Designing a minibinder against a glyoxalase-like domain protein

The surface covered by this binder was a patchwork of one helix face, a short strand and the loops around them, offering aromatic rings, charged side chains and exposed backbone. It belonged to a glyoxalase-like domain-containing protein from Alphaproteobacteria.

Target sequence: MTQDVHDQVALYISRTRYPFPGQQDWPEGYYAICNTLEPKRGIETPDGGIHYPDIIIVSPRDEVREVGEVEMTIDPSRIPLLRLGSETSDDRTPTKVRHFFLYVPMGLEAEAKAMLEEAGISYAGVRGFEQTEAGFRIVPYHTAGDPYDHQVTEPGLV

The starting design was a 63-residue minibinder that met this surface with two helices and a loop.

Starting sequence: SREEYIAYYKLQNAIAIQITKLAKLDPELAEEIANEFGIGEFTREDLEELLEELRAIVEALEQ

Structure prediction before any mutation:
């Protein structure tokens, strides 16, 4: 089912893409949270509700450094939540864009990028994913933040 | 509790660091472990055991 794949790829990303291979400066106190099966860390919405992004990277000082969202389709009604995730992530990229990553099924990447840009949502990258027999393949499509993040890298493949 | 999930995710991060180190030493083994880790169901005790095993493997290969 689509929800099962959504939750599985979010978990896979949270476990295997952080630290990104080659990142020697990732402090031991950083960690990635996956909210997909049981929400752990939320963001207050302007209307007083709570949004749980799929993936949150937290610093040793308990600060949100990065937000990732997995979207199985391109749905403009999701724009307010994607914007909130972007605005919550930090902007310590070389280009000062937010440390926000959008993950979509392969084939939807161009449309995903267009949606973010038309909405004015600051982002560090758009990535495609596909299910494999062993797990998932995650492939950068466009990287607006740190060029180092534009690597076709699986865990163990530097 | 908040303290419990933070401890869990910090173990997860420590494992990911070891897998990244293993990838430079034995890429095929690192990929196998990473894929099992990426989709598996693990208790906190399972993560502690995996981390100990990974550290031993990495140490042995660095000799």
């Amino acid at each position: 089912m689509t929800q099962d794949v959504h939750d599985q790829v979010a978990l896979y990303i949270s476990r295997t893409r952080y630290p990104f291979p080659g990142q020697q400066d990732w402090p031991e106190g950083y960690y990635a949270i996956c909210n997909t099966l049981e929400p752990k860390r939320g963001i207050e919405t302007p209307d007083g509700g709570i949004h749980y992004p799929d993936i949150i990277i937290v610093s040793p000082r308990d600060e949100v450094r990065e937000v990732g969202e997995v979207e199985m389709t391109i749905d403009p009604s999701r724009i307010p939540l994607l914007r909130l995730g972007s605005e919550t992530s930090d902007d310590r990229t070389p280009t000062k864009v937010r440390h926000f990553f959008l993950y979509v099924p392969m084939g939807l990447e161009a449309e995903a990028k267009a949606m973010l840009e038309e909405a004015g949502i600051s982002y560090a990258g758009v990535r495609g994913f596909e299910q494999t027999e062993a797990g998932f393949r995650i492939v950068p499509y466009h990287t607006a933040g740190d060029p180092y993040d534009h690597q076709v890298t699986e865990p163990g493949l530097v | 509790s908040r303290e419990e999930y933070i401890a869990y995710y910090k173990l997860q991060n420590a494992i990911a660091i070891q897998i990244t180190k293993l990838a430079k030493l034995d890429p095929e083994l690192a990929e196998e472990i990473a894929n099992e880790f990426g989709i598996g169901e693990f208790t906190r005790e399972d993560l502690e055991e995996l981390l100990e095993e990974l550290r031993a493997i990495v140490e042995a290969l660095e000799q």

Each candidate was made from, and compared with, the parent sequence, meaning the best design up to that point. All structures and binding changes described here were computed predictions, and none was measured.

1. The binder mutations L11A in helix 1 and N35F in helix 2 together made the modelled interaction weaker. L11 had no steady contact, whereas N35 had hydrogen-bonded to target Y12 and rested against target A134. Phenylalanine cannot make that bond, a plausible cause, but the candidate could not be placed reliably and neither mutation was tested alone.

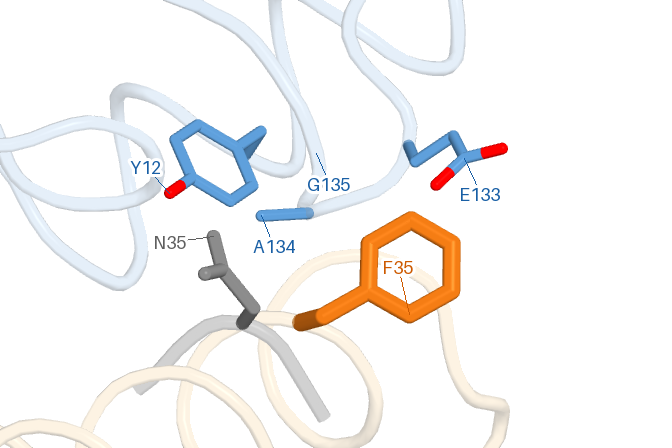
N35F beside target Y12, A134 and G135, with the old side chain in gray, the new one in orange and target residues in blue. Here and below, any dashes link polar atoms that lie close in one sampled model; the text goes by what most predictions agree on, which may be fewer bonds.

2. With R2V and K10Y, both in helix 1, the candidate was predicted to bind worse. Binder R2 had formed a salt bridge with target D62, and K10 had lain against target Y31. Valine removed a charge and tyrosine added a bulky ring, but without a dependable model of the complex, the cause stayed open.

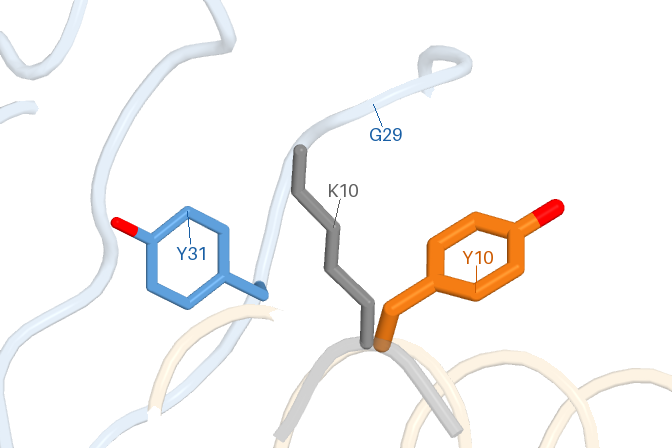
K10Y near target G29 and Y31.

3. I39T, in helix 2, made the modelled interaction stronger. The isoleucine had only grazed target Y12, R15, A134 and G135. Threonine settled against Y12, and binder Y9 gained a contact with target K40. The smaller side chain may have let the binder seat more closely. T39 was carried forward in the parent sequence.

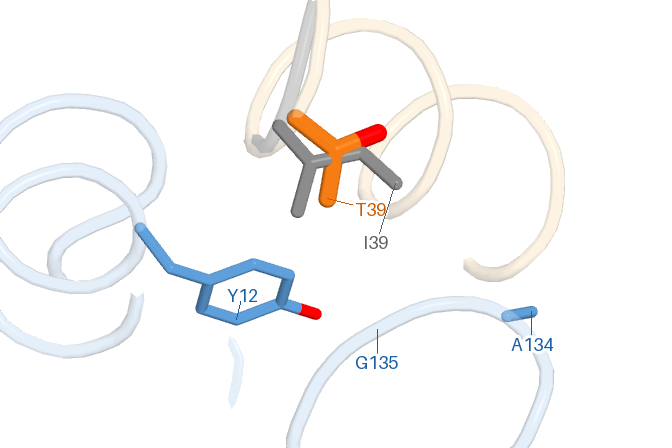
I39T with target Y12, A134 and G135.

4. The candidate carrying T20N, in helix 1, was predicted to bind better and became the parent sequence. Threonine had made no consistent contact, while asparagine just reached the target loop at P21, G22 and Q23. An amide is a reasonable partner for exposed loop backbone, although such faint contacts did not fully explain the gain.

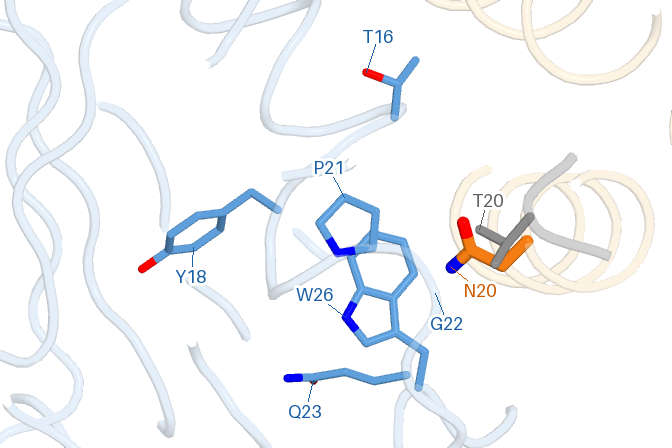
T20N with target P21, G22, Q23 and W26.

5. Changing the same position again, with N20F, weakened the modelled interaction. Phenylalanine packed against target P21, where asparagine had only brushed the loop. Aromatic rings often pair well with proline, but this stretch of backbone seemed better suited to a small polar neighbor, and N20 stayed.

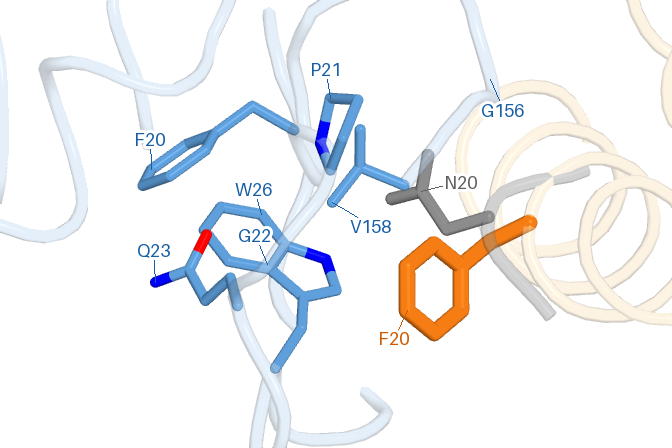
N20F near target F20, P21, G22 and Q23.

6. F37N, in helix 2, was predicted to bind worse. Binder F37 had held target R15 through both a backbone hydrogen bond and side-chain packing, and asparagine kept only the bond. Binder Q12 also lost its hydrogen bond to R15, and N13 its packing against target Y31. The ring probably helped hold the arginine in place for other partners.

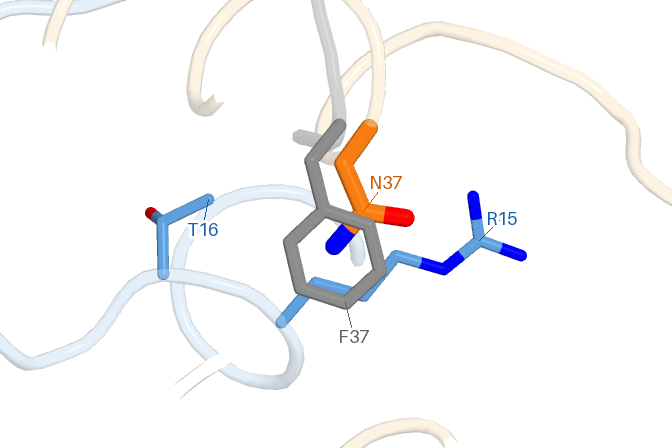
F37N beside target R15 and T16.

7. After I17Y, in helix 1, predicted binding was about the same. In the parent sequence, I17 lay against target W26 and E28, while tyrosine touched only E28. The larger ring brought no evident advantage at this seemingly tolerant position, so isoleucine was retained.

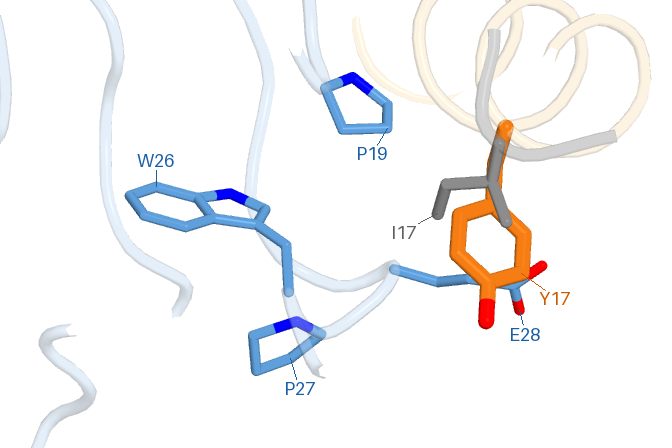
I17Y with target P19, W26, P27 and E28.

8. The modelled interaction got weaker with N35M in helix 2. Methionine preserved the contact with target A134 but gave up the hydrogen bond to target Y12. Because this mutation came alone, it suggested that hydrophobic contact at position 35 could not stand in for an amide paired with the tyrosine.

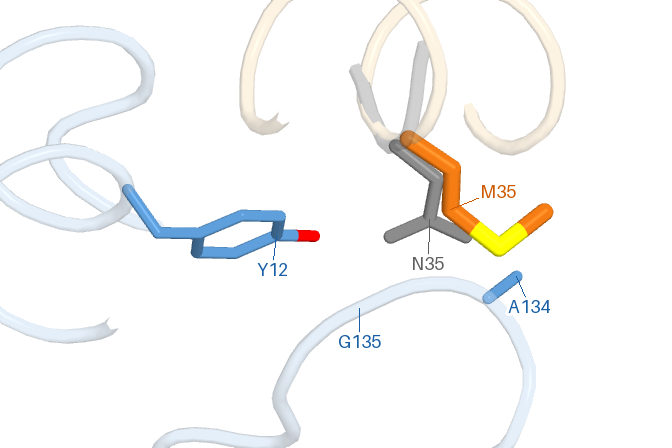
N35M next to target Y12, A134 and G135.

9. A34E and N35D, neighbors in helix 2, gave a candidate predicted to bind far worse. Binder A34 had lightly touched target Y12 and T16, beside the bond from N35 to Y12. Adjacent carboxylates may have been costly to bury, and aspartate lacks asparagine's hydrogen-bond donor. No trustworthy arrangement of the complex emerged to check either idea.

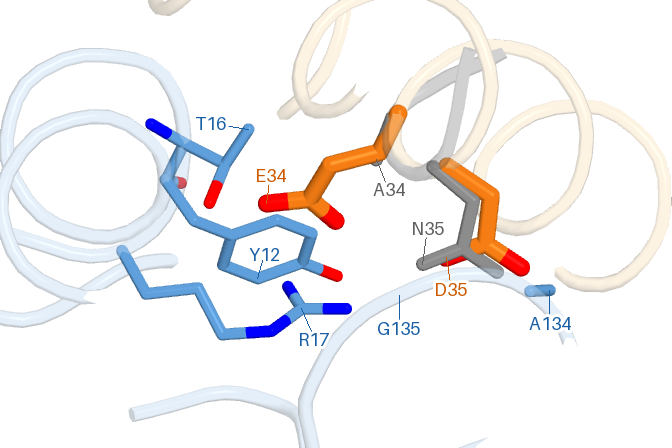
A34E and N35D laid onto the earlier design's pose, with target Y12, T16, R17 and A134.

10. N35H also left the modelled interaction weaker. Like methionine, histidine stayed against target A134 without bonding to target Y12. Histidine can form hydrogen bonds, so polarity alone was apparently insufficient, and the site seemed to depend on the size and geometry of asparagine.

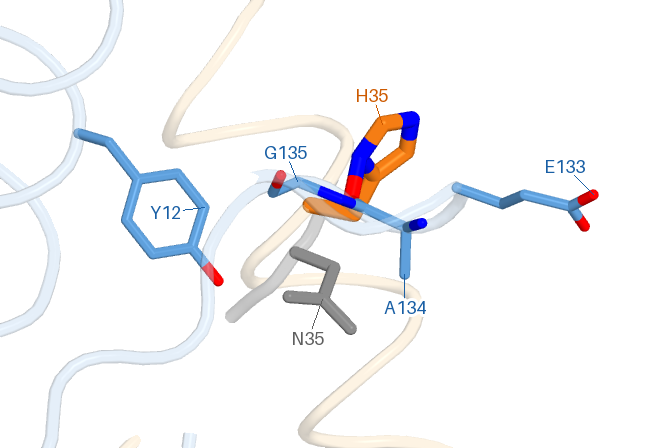
N35H with target Y12, E133, A134 and G135.

11. Combining N20F in helix 1 with G40R in the loop after helix 2 made the modelled interaction much weaker. F20 rested on target P19 in place of asparagine's light loop contacts, and R40 kept glycine's backbone hydrogen bond to target R15. N20F alone had cost less in the same parent sequence, so G40R probably added to the loss. The contacts did not show why, though the loop may have needed glycine's flexibility.

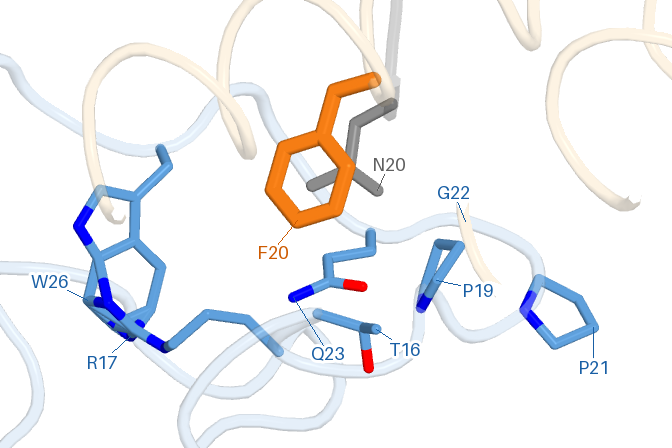
N20F among target P19, P21, G22 and W26.

12. Y5R, in helix 1, left predicted binding essentially unchanged. Tyrosine had packed against target K40 and hydrogen-bonded to its backbone, while arginine lay along target E38 and P39. Elsewhere, binder I17 gained contact with target D25, binder R2 no longer sat near the like charge of target R41, and binder Y9 lost its bond to target C34. These changes may have cancelled out, and the mutation was not kept.

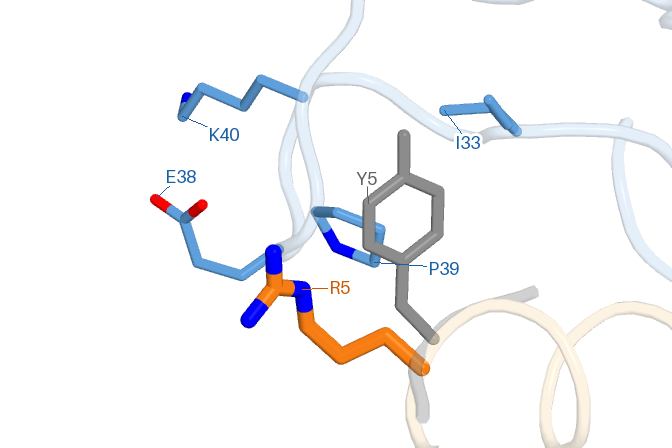
Y5R alongside target I33, E38, P39 and K40.

13. R2K, at the start of helix 1, made no appreciable difference to the modelled interaction. Lysine maintained the salt bridge to target D62 without arginine's close approach to target R41. Either positive side chain appeared adequate, and the parent sequence retained R2.

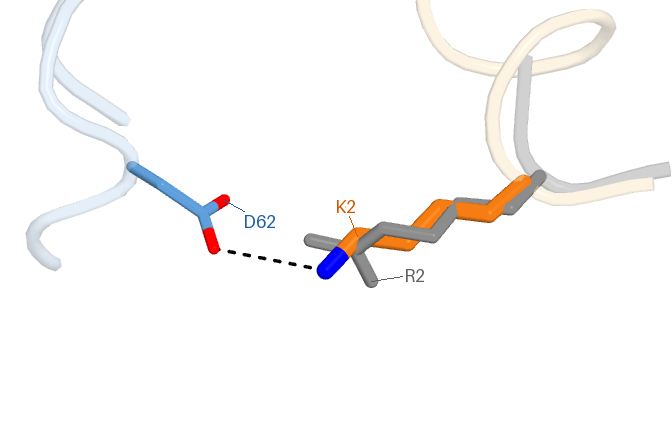
R2K with target D62.

14. The candidate with N13Q in helix 1 and A34S in helix 2 was predicted to bind better. Binder N13 had bonded to the backbone of target Y30 and packed against Y30 and Y31. The longer glutamine kept the Y31 contact but bonded to the backbone of target Y18. S34 only skimmed target T16, where alanine had also brushed Y12. Meanwhile, binder N20 gained hydrogen bonds to the backbone of target G22 and Q23. That network could explain the gain, though neither mutation was isolated. Both entered the parent sequence.

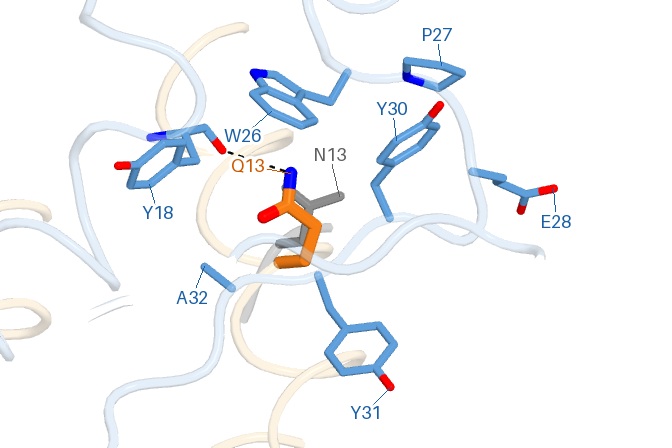
N13Q among target Y18, W26, Y30 and Y31.

15. With Y8H and K24G, both in helix 1, the modelled interaction got far weaker. Binder Y8 had hydrogen-bonded to target R15, while K24 had no stable partner on the target. The shorter histidine might have missed the arginine, and glycine might have loosened the helix. Both remained guesses, since the candidate's position on the target was uncertain.

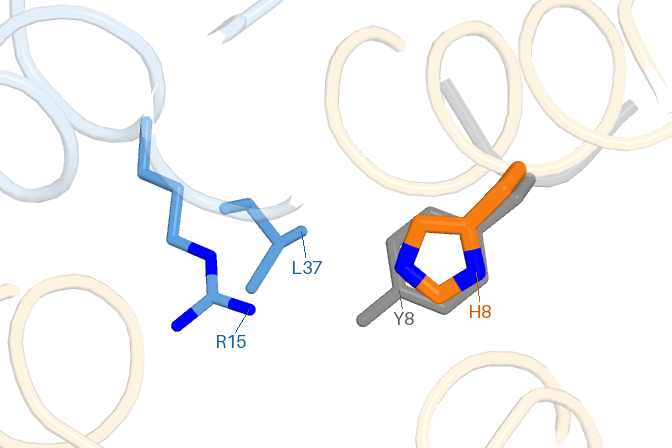
Y8H laid onto the earlier design's pose, near target R15 and L37.

16. Q13N and A16S, in helix 1, produced a candidate predicted to bind worse. Position 13 switched its hydrogen bond from the backbone of target Y18 back to that of Y30. Serine bonded to the backbone of target R15, where alanine had only grazed R15 and Y18, but binder N20 lost its bond to target G22. This fitted the idea that Q13 helped align N20 with the loop, although A16S could have contributed to the loss.

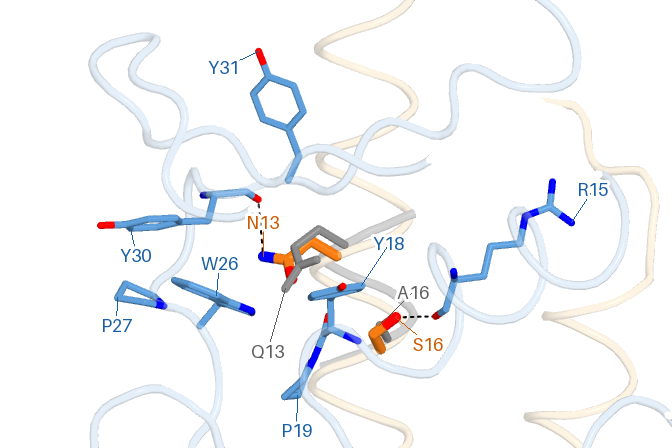
Q13N and A16S with target R15, Y18, Y30 and Y31.

17. Y9Q in helix 1, paired with G40S in the loop, greatly weakened the modelled interaction. Binder Y9 had spread across target Y31, A32 and I33 and bonded to the backbone of C34. Glutamine managed only packing against Y31 and a bond to the backbone of A32. S40 kept the backbone bond to target R15, but the binder shifted, breaking the bonds from its Y8 and Q12 to R15 and from its N20 to target D25. Losing the ring, the glycine or both may have unseated it.

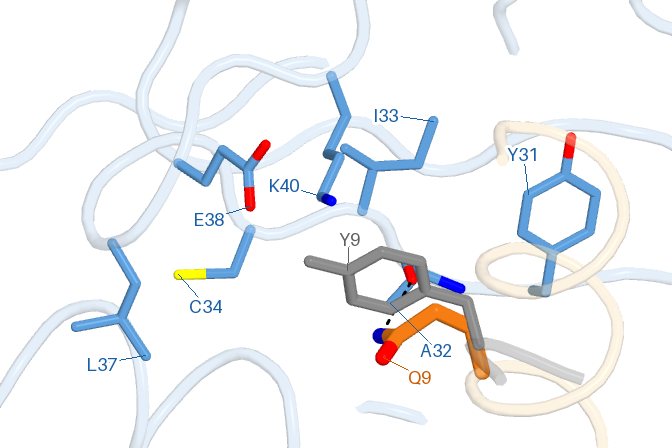
Y9Q against target Y31, A32, I33 and C34.

18. N20F in helix 1 and T39Y in helix 2 gave a candidate predicted to bind far worse. In the parent sequence, N20 touched target P19 and hydrogen-bonded to G22, Q23 and D25, while T39 sat against target Y12. Phenylalanine could not supply those bonds, and tyrosine may have crowded Y12, but no reliable structure was available to apportion the loss.

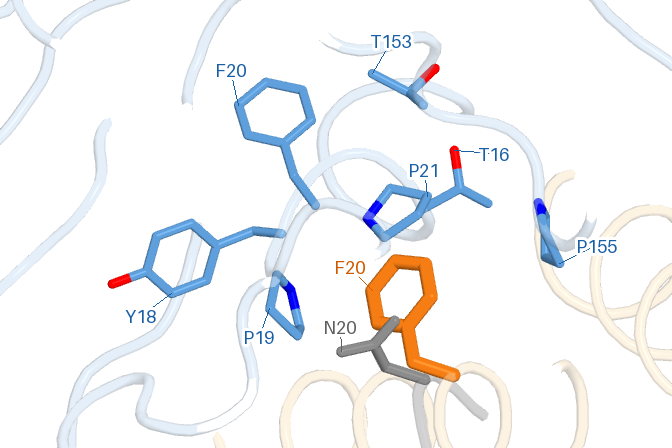
N20F near target Y18, P19, F20 and P21.

The best design overall was candidate 14, which carried N13Q, T20N, A34S and I39T. It was predicted to bind far better than the starting design, and its interface was modelled with confidence.

Final sequence: SREEYIAYYKLQQAIAIQINKLAKLDPELAEEISNEFGTGEFTREDLEELLEELRAIVEALEQ

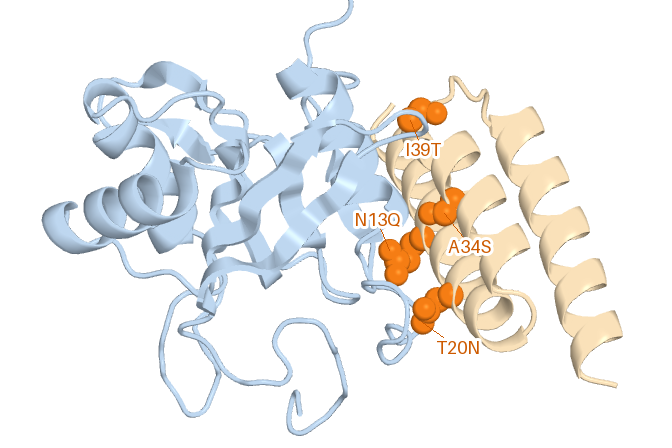
The whole final complex, with the target in pale blue, the binder in pale orange and the side chains that differ from the start as orange spheres.

The predictions favored a binder that surrounded target R15 and covered the strand from Y31 to C34. Binder Y8 and Q12 hydrogen-bonded to the arginine, as did the backbone at F37 and G40, while the F37 ring packed against it. Binder Y9 covered the strand, with I6 and K10 also resting on Y31. The case for a ring at 37 came from a single mutation, whereas the case for Y8, Y9 and G40 rested on paired changes.

Around that core, the models preferred polar side chains of the appropriate length. Asparagine at binder position 35 and threonine at 39 suited target Y12. Asparagine at 20 suited the target loop from P19 to D25, especially alongside Q13 and S34. Positions 5 and 17 tolerated the replacements tried, and either arginine or lysine at 2 paired with target D62.

The predictions argued against phenylalanine at 20, against every replacement tried for N35, and against an acidic pair at 34 and 35. On this surface, they generally favored a well-placed hydrogen bond over added bulk.